# Fitting an antibody to an ABM domain protein

The target was an ABM domain-containing protein from Rhodospirillales. Its modelled binding site spanned a helical stretch, the loop after it and the strand beyond. The binder was an antibody Fv with a heavy and a light chain. Nothing was measured in a lab: every structure and every outcome here was a computed prediction.

Target sequence: MVTEFADILVKPGMEQDFIAGAQKSKPLFLASKGCHGMSVQRLVEEPTRFVLLVQWESVAAHEAFRATEAFTQWRANVSACFEKPPQVWHGEVVI

Starting binder: VH: EVQLVQSGAEVKKPGESLRISCKGSGYTFTYYFIEWVRQMPGKGLEWMGDIFPHNSVITYSPSFQGHVTISADKSISTAYLQWSSLKASDTAMYYCARSDNLDDWAFDYWGQGTLVTVSS VL: DIVMTQTPLSLPVTPGEPASISCKSSQSLSGRLKSNIYLTWYLQKPGQSPQLLIYWNSKRFSGVPDRFSGSGSGTDFTLKISRVEAEDVGVYYCQNTWDSLTTFGQGTKLEIK

This is the structural model for those sequences.
Amino acid sequence: MVTEFADILVKPGMEQDFIAGAQKSKPLFLASKGCHGMSVQRLVEEPTRFVLLVQWESVAAHEAFRATEAFTQWRANVSACFEKPPQVWHGEVVI
Amino acid sequence: EVQLVQSGAEVKKPGESLRISCKGSGYTFTYYFIEWVRQMPGKGLEWMGDIFPHNSVITYSPSFQGHVTISADKSISTAYLQWSSLKASDTAMYYCARSDNLDDWAFDYWGQGTLVTVSS
Amino acid sequence: DIVMTQTPLSLPVTPGEPASISCKSSQSLSGRLKSNIYLTWYLQKPGQSPQLLIYWNSKRFSGVPDRFSGSGSGTDFTLKISRVEAEDVGVYYCQNTWDSLTTFGQGTKLEIK
């Protein structure tokens, strides 16, 4: 089990468009093989910045998702909102 | 195969309007940005702006904001670059390109270019 | 805006010899991960549209020969051609893809001497 983190900076004024696109996309993640959860958090200190949190069985499961039509639909729903290319990494629980 | 085909060369006078086009094929047009790039005679590349055809979200370079209009008609997989009143300084080659937004925003496929000549 | 500065602006080379082009950015292009470097290289051959060579500073685009390589980090980047061929002549551009306001370097003209 790993957590995908995506650091997403949104263009000023497009925050609600991003939230709506992410909400529309949540079923696409949850239906994906090896996905155990998906959420998006808005940074309290920086309201145009968001973190996508996805629970994957493995990094390989996340990489397989990136090759699917579901991922392409996620991109179409949200990518116009991005101020910068999202930065993505993985963590595993240690405590 | 991914292709971007641009409209043909234009010879115009100052003050005239112009719209040039960029038609995408071989891929899902609404899933990628279309980028516009100017190259003045003997000069380098200048990014002008882009559009995401899915929802027509447009970003302009500060240098081109208010000087050109970017648009798209997703029903015919076509993006447009438009001037309401051309100037001699608009003489240049204009390229469209596709932006791959999966991992980075590199311009992976380019149109053949549209030469615009503005002279009296 | 991020300023991209290329050196040299003109690079005469002998076929078969290596070539090296420098690109410097006005701010760091390094992301959170070491491999996420938002620097892209293009080649514009005479009379042609630009073509993508290298993205993420070091990844070759499909069909690009392995004699082309990118390196560097932070603000200093280098495109290398291990053995220049006649088909490599043209103008090389670096580009930052750090944010939505992308910019190009001024170009480096590689030509046969």
């Amino acid at each position: 089990m790993v957590t995908e983190f995506a650091d997403i900076l949104v263009k000023p004024g497009m925050e609600q468009d991003f939230i709506a696109g992410a909400q529309k996309s949540k079923p696409l993640f949850l239906a994906s093989k090896g996905c155990h959860g998906m959420s998006v958090q808005r940074l309290v200190e920086e309201p145009t910045r968001f973190v996508l949190l996805v629970q994957w069985e493995s990094v390989a499961a996340h990489e397989a998702f990136r090759a699917t039509e579901a991922f392409t639909q996620w991109r179409a729903n949200v990518s116009a909102c991005f101020e910068k290319p999202p930065q993505v990494w993985h963590g595993e629980v240690v405590i | 195969e991914v292709q971007l085909v641009q409209s043909g060369a234009e010879v115009k006078k100052p003050g005239e309007s112009l719209r040039i086009s960029c038609k995408g094929s071989g891929y899902t047009f609404t899933y990628y940005f279309i980028e516009w790039v100017r190259q003045m005679p003997g000069k380098g590349l200048e990014w002008m702006g882009d559009i995401f055809p899915h929802n027509s979200v447009i970003t302009y370079s500060p240098s081109f904001q208010g000087h050109v209009t970017i648009s798209a008609d997703k029903s015919i997989s076509t993006a447009y670059l438009q001037w309401s009143s051309l100037k001699a300084s608009d003489t240049a080659m204009y390229y469209c390109a596709r932006s791959d937004n999966l991992d980075d925003w590199a311009f992976d496929y380019w149109g053949q270019g549209t030469l615009v000549t503005v002279s009296s | 805006d991020i300023v991209m500065t290329q050196t040299p602006l003109s690079l005469p080379v002998t076929p078969g010899e290596p070539a090296s082009i420098s690109c410097k950015s006005s701010q760091s292009l390094s992301g959170r991960l070491k491999s996420n470097i938002y620097l892209t290289w293009y080649l514009q051959k005479p009379g042609q549209s630009p073509q993508l060579l290298i993205y993420w500073n070091s990844k070759r685009f499909s069909g690009v020969p392995d004699r082309f390589s990118g390196s560097g980090s932070g603000t200093d980047f280098t495109l290398k051609i291990s053995r220049v061929e006649a088909e490599d002549v043209g103008v090389y551009y670096c580009q930052n893809t750090w944010d939505s306001l992308t910019t190009f370097g001024q170009g480096t003209k590689l030509e046969i001497k």

Residues are numbered sequentially along each chain rather than by an antibody scheme, and binder residues are always marked heavy or light.

At the start, the heavy chain's loops covered the target's helical stretch, from R66 to A80, and reached into the loop that began at F82. The light chain met that loop at target E83 to P85, and the strand at target Q87 and W89. A script made each design by adding replacements to the baseline, meaning the best binder found up to then.

## CDR-H3 and the end of the helical stretch

The first design combined N to K at heavy position 101 with Y to P at light position 38. With both in place, the binder was predicted to bind about as well as the baseline. Heavy N101 had only grazed target S79, and the lysine did little more, brushing S79 and F82. Light Y38 had rested on target P85, which the proline hardly reached.

Elsewhere, heavy Y32 and D100 gained contact with target R75, and heavy L102 with target W74, while light R32 lost a backbone hydrogen bond to target Q87. Gains and losses may have cancelled. Neither replacement was kept.

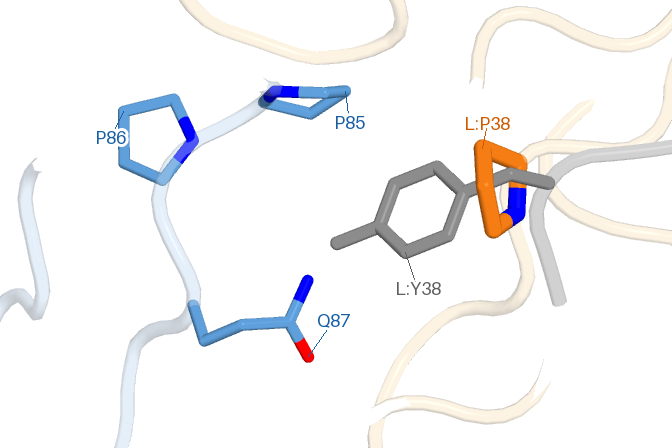
Y to P at light position 38 near target P85, P86 and Q87, with the old side chain in gray, the new one in orange and target residues in blue. In every panel, a dashed line is a polar contact in that particular model; some don't hold up in repeat predictions, and the text doesn't count them.

The next design made F to W at heavy position 52 and N to Q at heavy position 101. With these, the modelled complex seemed far more loosely bound. Heavy F52 had lain against target A76 and A80, but the variant could not be placed reliably on the target, leaving no new contacts to interpret. The baseline stood.

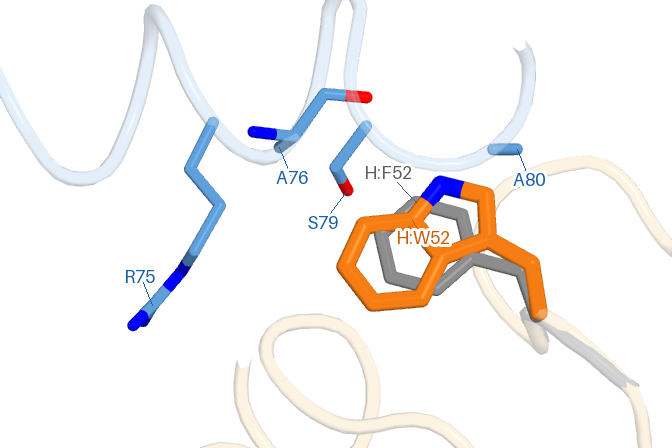
F to W at heavy position 52, with the variant laid onto the earlier design's pose beside target R75, A76, S79 and A80.

In the variant with only N to Q at heavy position 101, predicted recognition of the target was far poorer than in the baseline. Again no trustworthy pose emerged, and the design was dropped. Glutamine was thus enough to produce a large loss without the tryptophan. The contacts did not explain why: the asparagine had scarcely met the target, and the longer lysine had been tolerated in the first design.

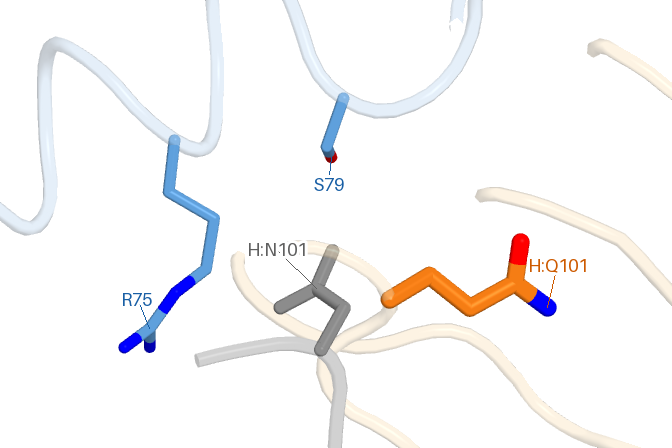
N to Q at heavy position 101, near target R75 and S79.

With L to F at heavy position 102 in place, the binder was predicted to bind better. The leucine had touched target F71 and R75. The phenylalanine kept both and added target W74, S79 and F82. This patch was rich in aromatic side chains, and a broad, flat ring probably filled it more fully than leucine could. The design became the baseline.

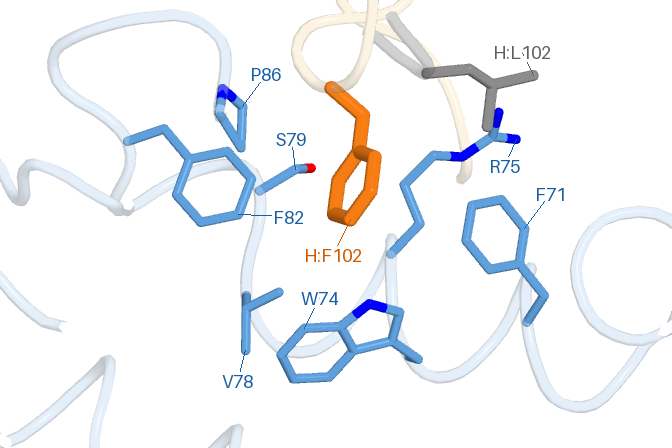
L to F at heavy position 102, with the old binder laid onto the new pose among target F71, W74, R75, S79 and F82.

## CDR-H1 and CDR-L3, from helix to loop

Three replacements came together: Y to G at heavy position 32, F to Y at heavy position 33 and S to G at light position 100. With them, the computed complex seemed much more loosely bound. Before, heavy Y32 had skimmed target R75, heavy F33 had sat on target S79 and A80, and light S100 had hydrogen-bonded to target E83, including backbone to backbone. The new pose was too uncertain to read. Glycines can make loops floppier, but no single replacement could be blamed, and none was kept.

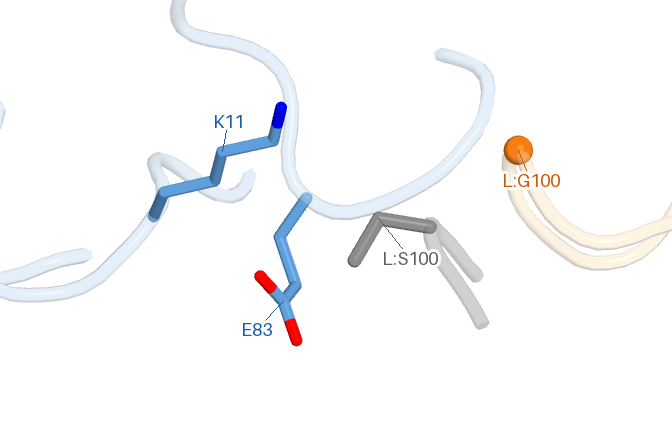
S to G at light position 100, near target K11 and E83.

In the variant with F to Y at heavy position 33 alone, predicted recognition was poorer than in the baseline. Where phenylalanine had fitted against target S79 and A80, tyrosine only brushed them and K11. The added hydroxyl may have lacked room at this snug spot, and the phenylalanine stayed. The loss was smaller than in the previous design, suggesting that one or both glycines had contributed there.

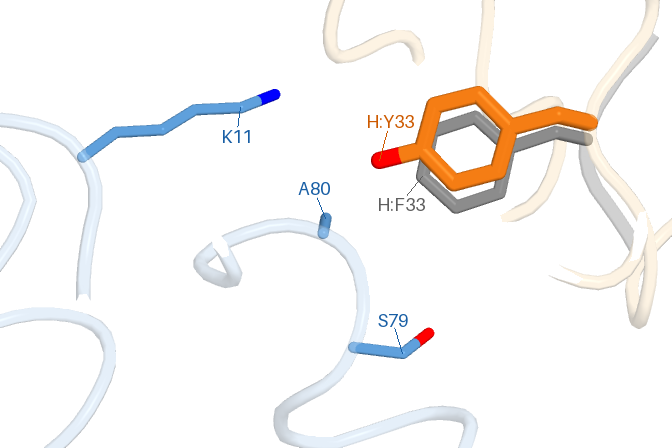
F to Y at heavy position 33, near target K11, S79 and A80.

## The aromatic patch and the strand

With F to Y at heavy position 102 and W to Y at light position 98 in place, the binder was expected to bind better. Heavy Y102 stayed against target F71, W74, R75 and F82, traded S79 for P86, and formed a hydrogen bond to W74. Light Y98 lay on target K84 as the tryptophan had, and also hydrogen-bonded to it. Light R32 gained contact with target Q87 too. Either tyrosine may have helped by offering both a ring and a polar tip. Both entered the baseline.

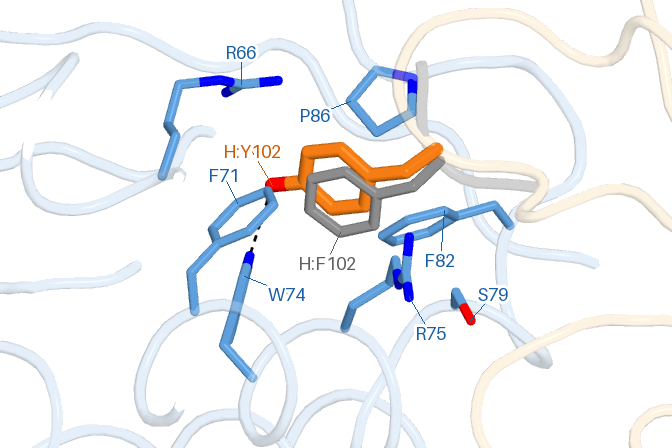
F to Y at heavy position 102, among target F71, W74, R75, F82 and P86.

With L to I at light position 33 and D to T at light position 99, the modelled complex seemed more tightly bound. The isoleucine leaned on target W89, as the leucine had. Light D99 had held a negative charge close to target E83, whereas the neutral threonine merely grazed E83 and K84. Relief of that repulsion was a plausible explanation, though it was not tested alone. Meanwhile, heavy H54 gained contact with target A76, heavy D100 eased off target R75, and light R32 left target W89. Both replacements were carried forward.

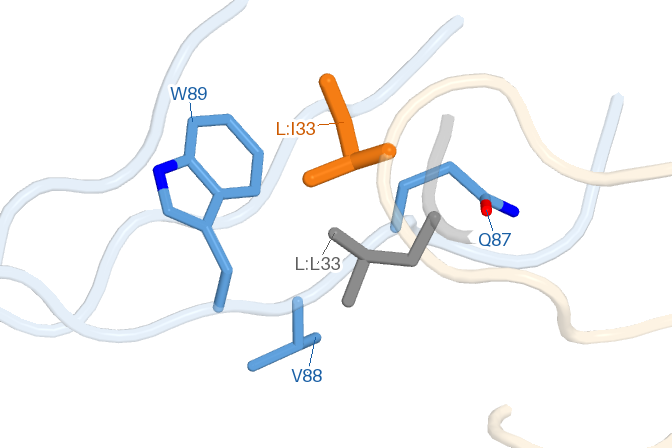
L to I at light position 33, near target Q87, V88 and W89.

In the variant with Y to M at heavy position 102 and R to E at light position 32, predicted recognition fell below the baseline's. The methionine retained only target R75 and F82, giving up the rest of the ring's contacts and its hydrogen bond. Light R32 had formed a salt bridge with target D7, and glutamate set a like charge there instead. Either change could have accounted for the decline, and both were discarded.

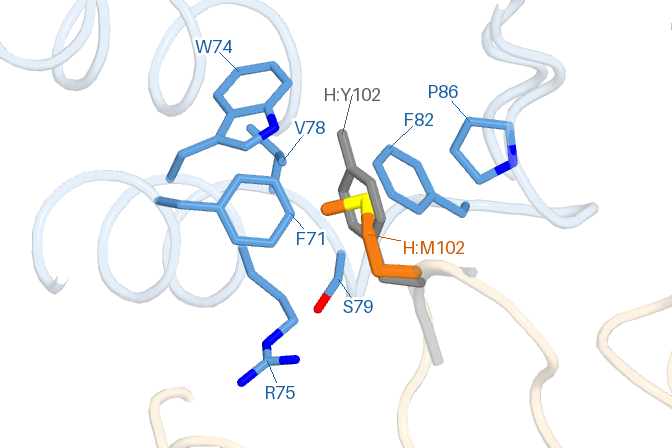
Y to M at heavy position 102, among target F71, W74, R75, F82 and P86.

## Around the charged residues of the helical stretch

With Y to E at heavy position 31 and D to H at heavy position 103 in place, the binder was predicted to bind far worse. Heavy Y31 had hydrogen-bonded to target E69 and covered T72 and A76. The glutamate kept target T72 and made a backbone hydrogen bond to R75, but put a negative charge beside E69. Heavy H103 touched target F71 in place of the aspartate's salt bridge with R66.

Among other shifts, heavy F33 came off target A80 and heavy W105 off target F82. Poorer charge matching at both replaced positions was a likely cause, and the baseline was unchanged.

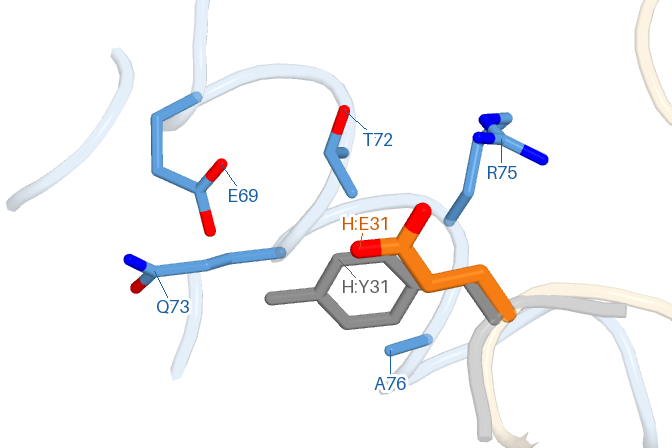
Y to E at heavy position 31, near target E69, T72, R75 and A76.

Another design joined D to G at heavy position 100, Y to W at heavy position 102 and T to G at light position 99. With these, the computed complex seemed more loosely bound. Heavy W102 reached further than tyrosine, to target A6 and V88, but lacked the hydrogen bond to W74. Heavy G100 gave up the aspartate's salt bridge with target R75, while light G99 remained marginal. Light Y38 also lost a hydrogen bond to target Q87. The larger ring's reach apparently did not offset what the design had lost, and it was set aside.

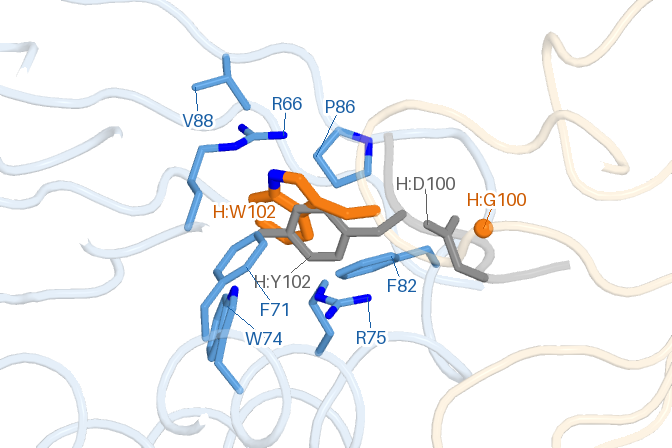
Y to W at heavy position 102 and D to G at heavy position 100, near target F71, W74, R75, F82 and V88.

## The two flanks of the site

In the variant with I to F at light position 33 and Y to T at light position 38, predicted recognition was poorer than in the baseline. Light F33 met target W89, as isoleucine had. Light T38 still touched target P85 but lost the tyrosine's packing and hydrogen bond at Q87. Nearby, light Y98 regained a hydrogen bond to target K84, and light S100 sat less closely on target E83. Threonine's short reach may have mattered, but proline had been tolerated there in the first design, so the cause remained unclear. Neither replacement was kept.

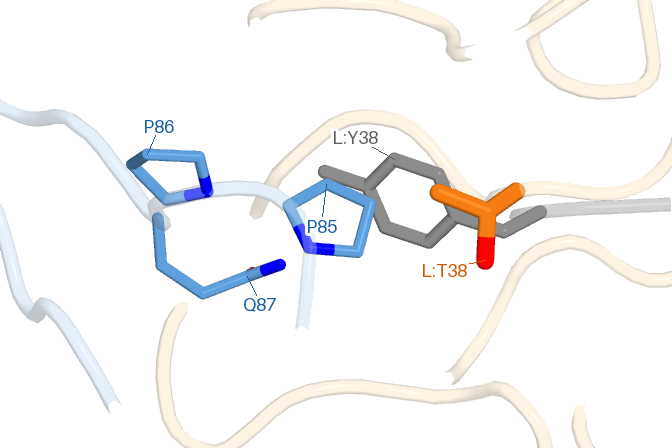
Y to T at light position 38, near target P85, P86 and Q87.

With Y to W at heavy position 31 and Y to N at light position 98 in place, the binder was expected to bind about the same. Heavy W31 kept target T72 but not A76 or the hydrogen bond to E69. Light N98 only skimmed target K84 and P85, where tyrosine had rested on K84. Other contacts lapsed too, including light Y38's hydrogen bond to target Q87. These losses did not explain the even result, and the baseline stayed.

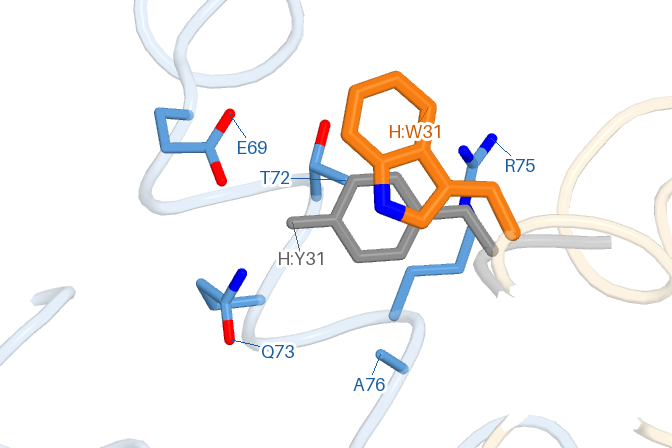
Y to W at heavy position 31, near target E69, T72, Q73 and A76.

## CDR-H3 and its neighbouring loops

With F to L at heavy position 52 and D to Q at heavy position 103, the modelled complex seemed more loosely bound. The leucine covered target A76 and A80, as the phenylalanine had. The neutral glutamine could not keep the salt bridge with target R66, and only brushed R66 and P85. Heavy H54 gained a hydrogen bond to target N77, while light S100 lost one to target E83. The missing salt bridge was the likeliest suspect, though not isolated, and the design was dropped.

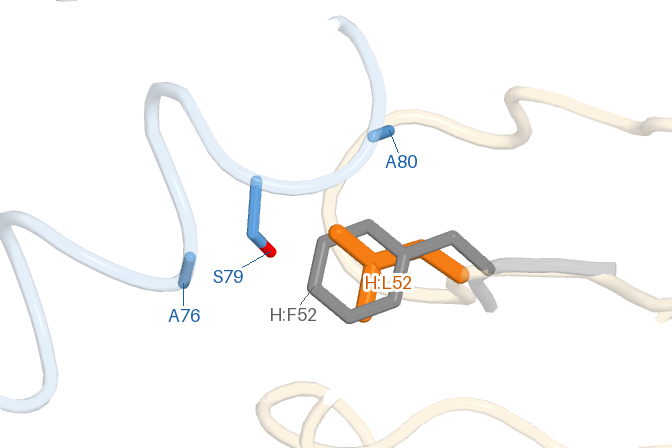
F to L at heavy position 52, near target A76, S79 and A80.

In the variant with D to S at heavy position 103 and S to T at light position 100, predicted recognition was far poorer than in the baseline. Heavy S103 made only glancing contact with target R66, again without a salt bridge. Light T100 still touched target E83 but lost the serine's hydrogen bonds, perhaps because its extra methyl group shifted the loop. Heavy F33 and W105 also came away from target A80 and F82, respectively. Losing polar anchors on both chains may explain the size of the drop. The baseline held.

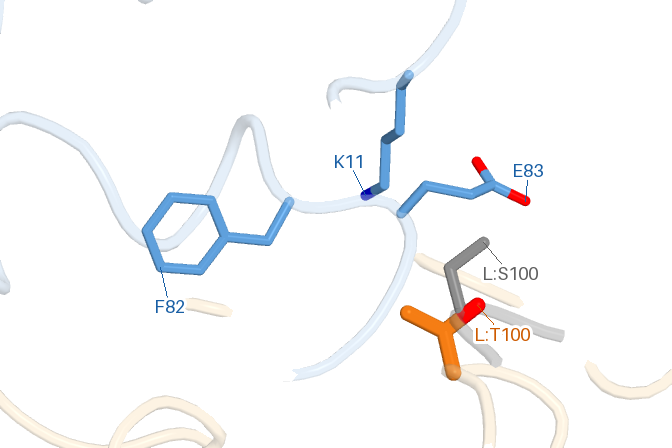
S to T at light position 100, near target K11, F82 and E83.

The next design made N to G at heavy position 101, S to R at light position 35 and I to N at light position 37. With all three in place, the binder was predicted to bind better. Heavy G101 grazed target S79 and F82, like the asparagine before it. Light R35 just reached target Q87, where serine had made no lasting contact, and light position 37 stayed off the target. Between-chain bonding did change next door, as light K34 gained a backbone hydrogen bond to target Q87. The benefit may have come from loop shape, though no one replacement could be credited. All three were kept.

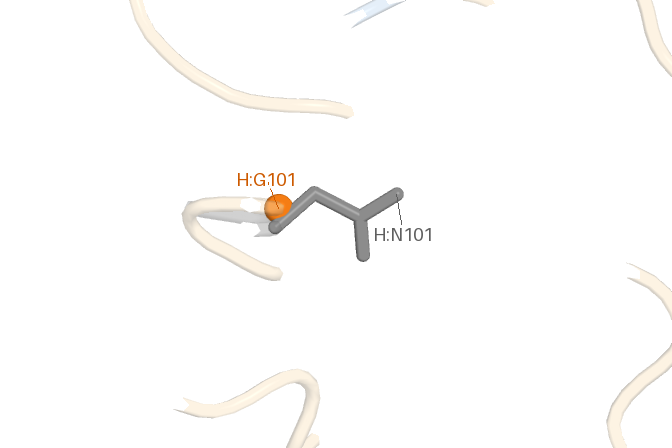
N to G at heavy position 101, with no target residue close enough to be drawn.

## The whole interface

That design was the best overall, with a confidently modelled interface and far better predicted binding than the start. It carried heavy G101 and Y102, along with light I33, R35, N37, Y98 and T99.

Final binder: VH: EVQLVQSGAEVKKPGESLRISCKGSGYTFTYYFIEWVRQMPGKGLEWMGDIFPHNSVITYSPSFQGHVTISADKSISTAYLQWSSLKASDTAMYYCARSDGYDDWAFDYWGQGTLVTVSS VL: DIVMTQTPLSLPVTPGEPASISCKSSQSLSGRIKRNNYLTWYLQKPGQSPQLLIYWNSKRFSGVPDRFSGSGSGTDFTLKISRVEAEDVGVYYCQNTYTSLTTFGQGTKLEIK

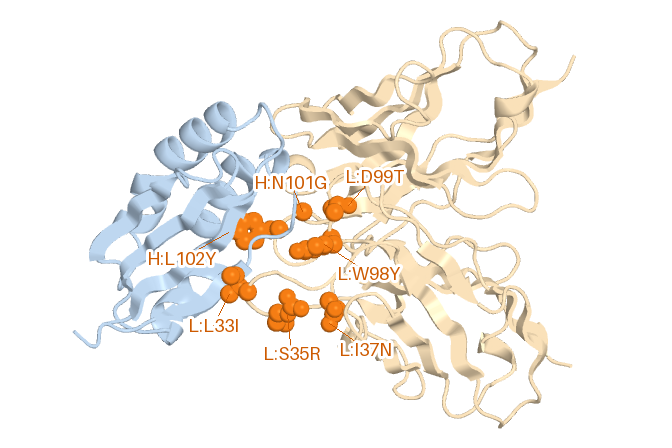
The whole final complex, with the target in pale blue, the binder in pale orange and side chains that differ from the start as orange spheres.

## What this target wanted

The predictions favored an aromatic ring at heavy position 102, set among target F71, W74, R75 and F82. Phenylalanine there was the only gain traced to a single replacement, and the best design used tyrosine, which added a hydrogen bond. At heavy position 33, phenylalanine was preferred to tyrosine against target S79 and A80. Further packing came from heavy F52 on the helix, heavy W105 along the loop and light I33 on the strand.

Around this core, the predictions favored complementary polar groups: an aspartate at heavy position 103 for target R66, an arginine at light position 32 for target D7, and a small hydrogen-bonding serine at light position 100 for target E83. Every design that replaced one of these fared worse, although always alongside other replacements. Heavy position 31 and light position 98 appeared more forgiving.

The predictions argued against glutamine at heavy position 101 and, less directly, against acidic side chains facing target D7, E69 or E83. They also gave no reason to chase bulk alone, since the design with the widest-reaching ring at heavy position 102 was still predicted to bind worse.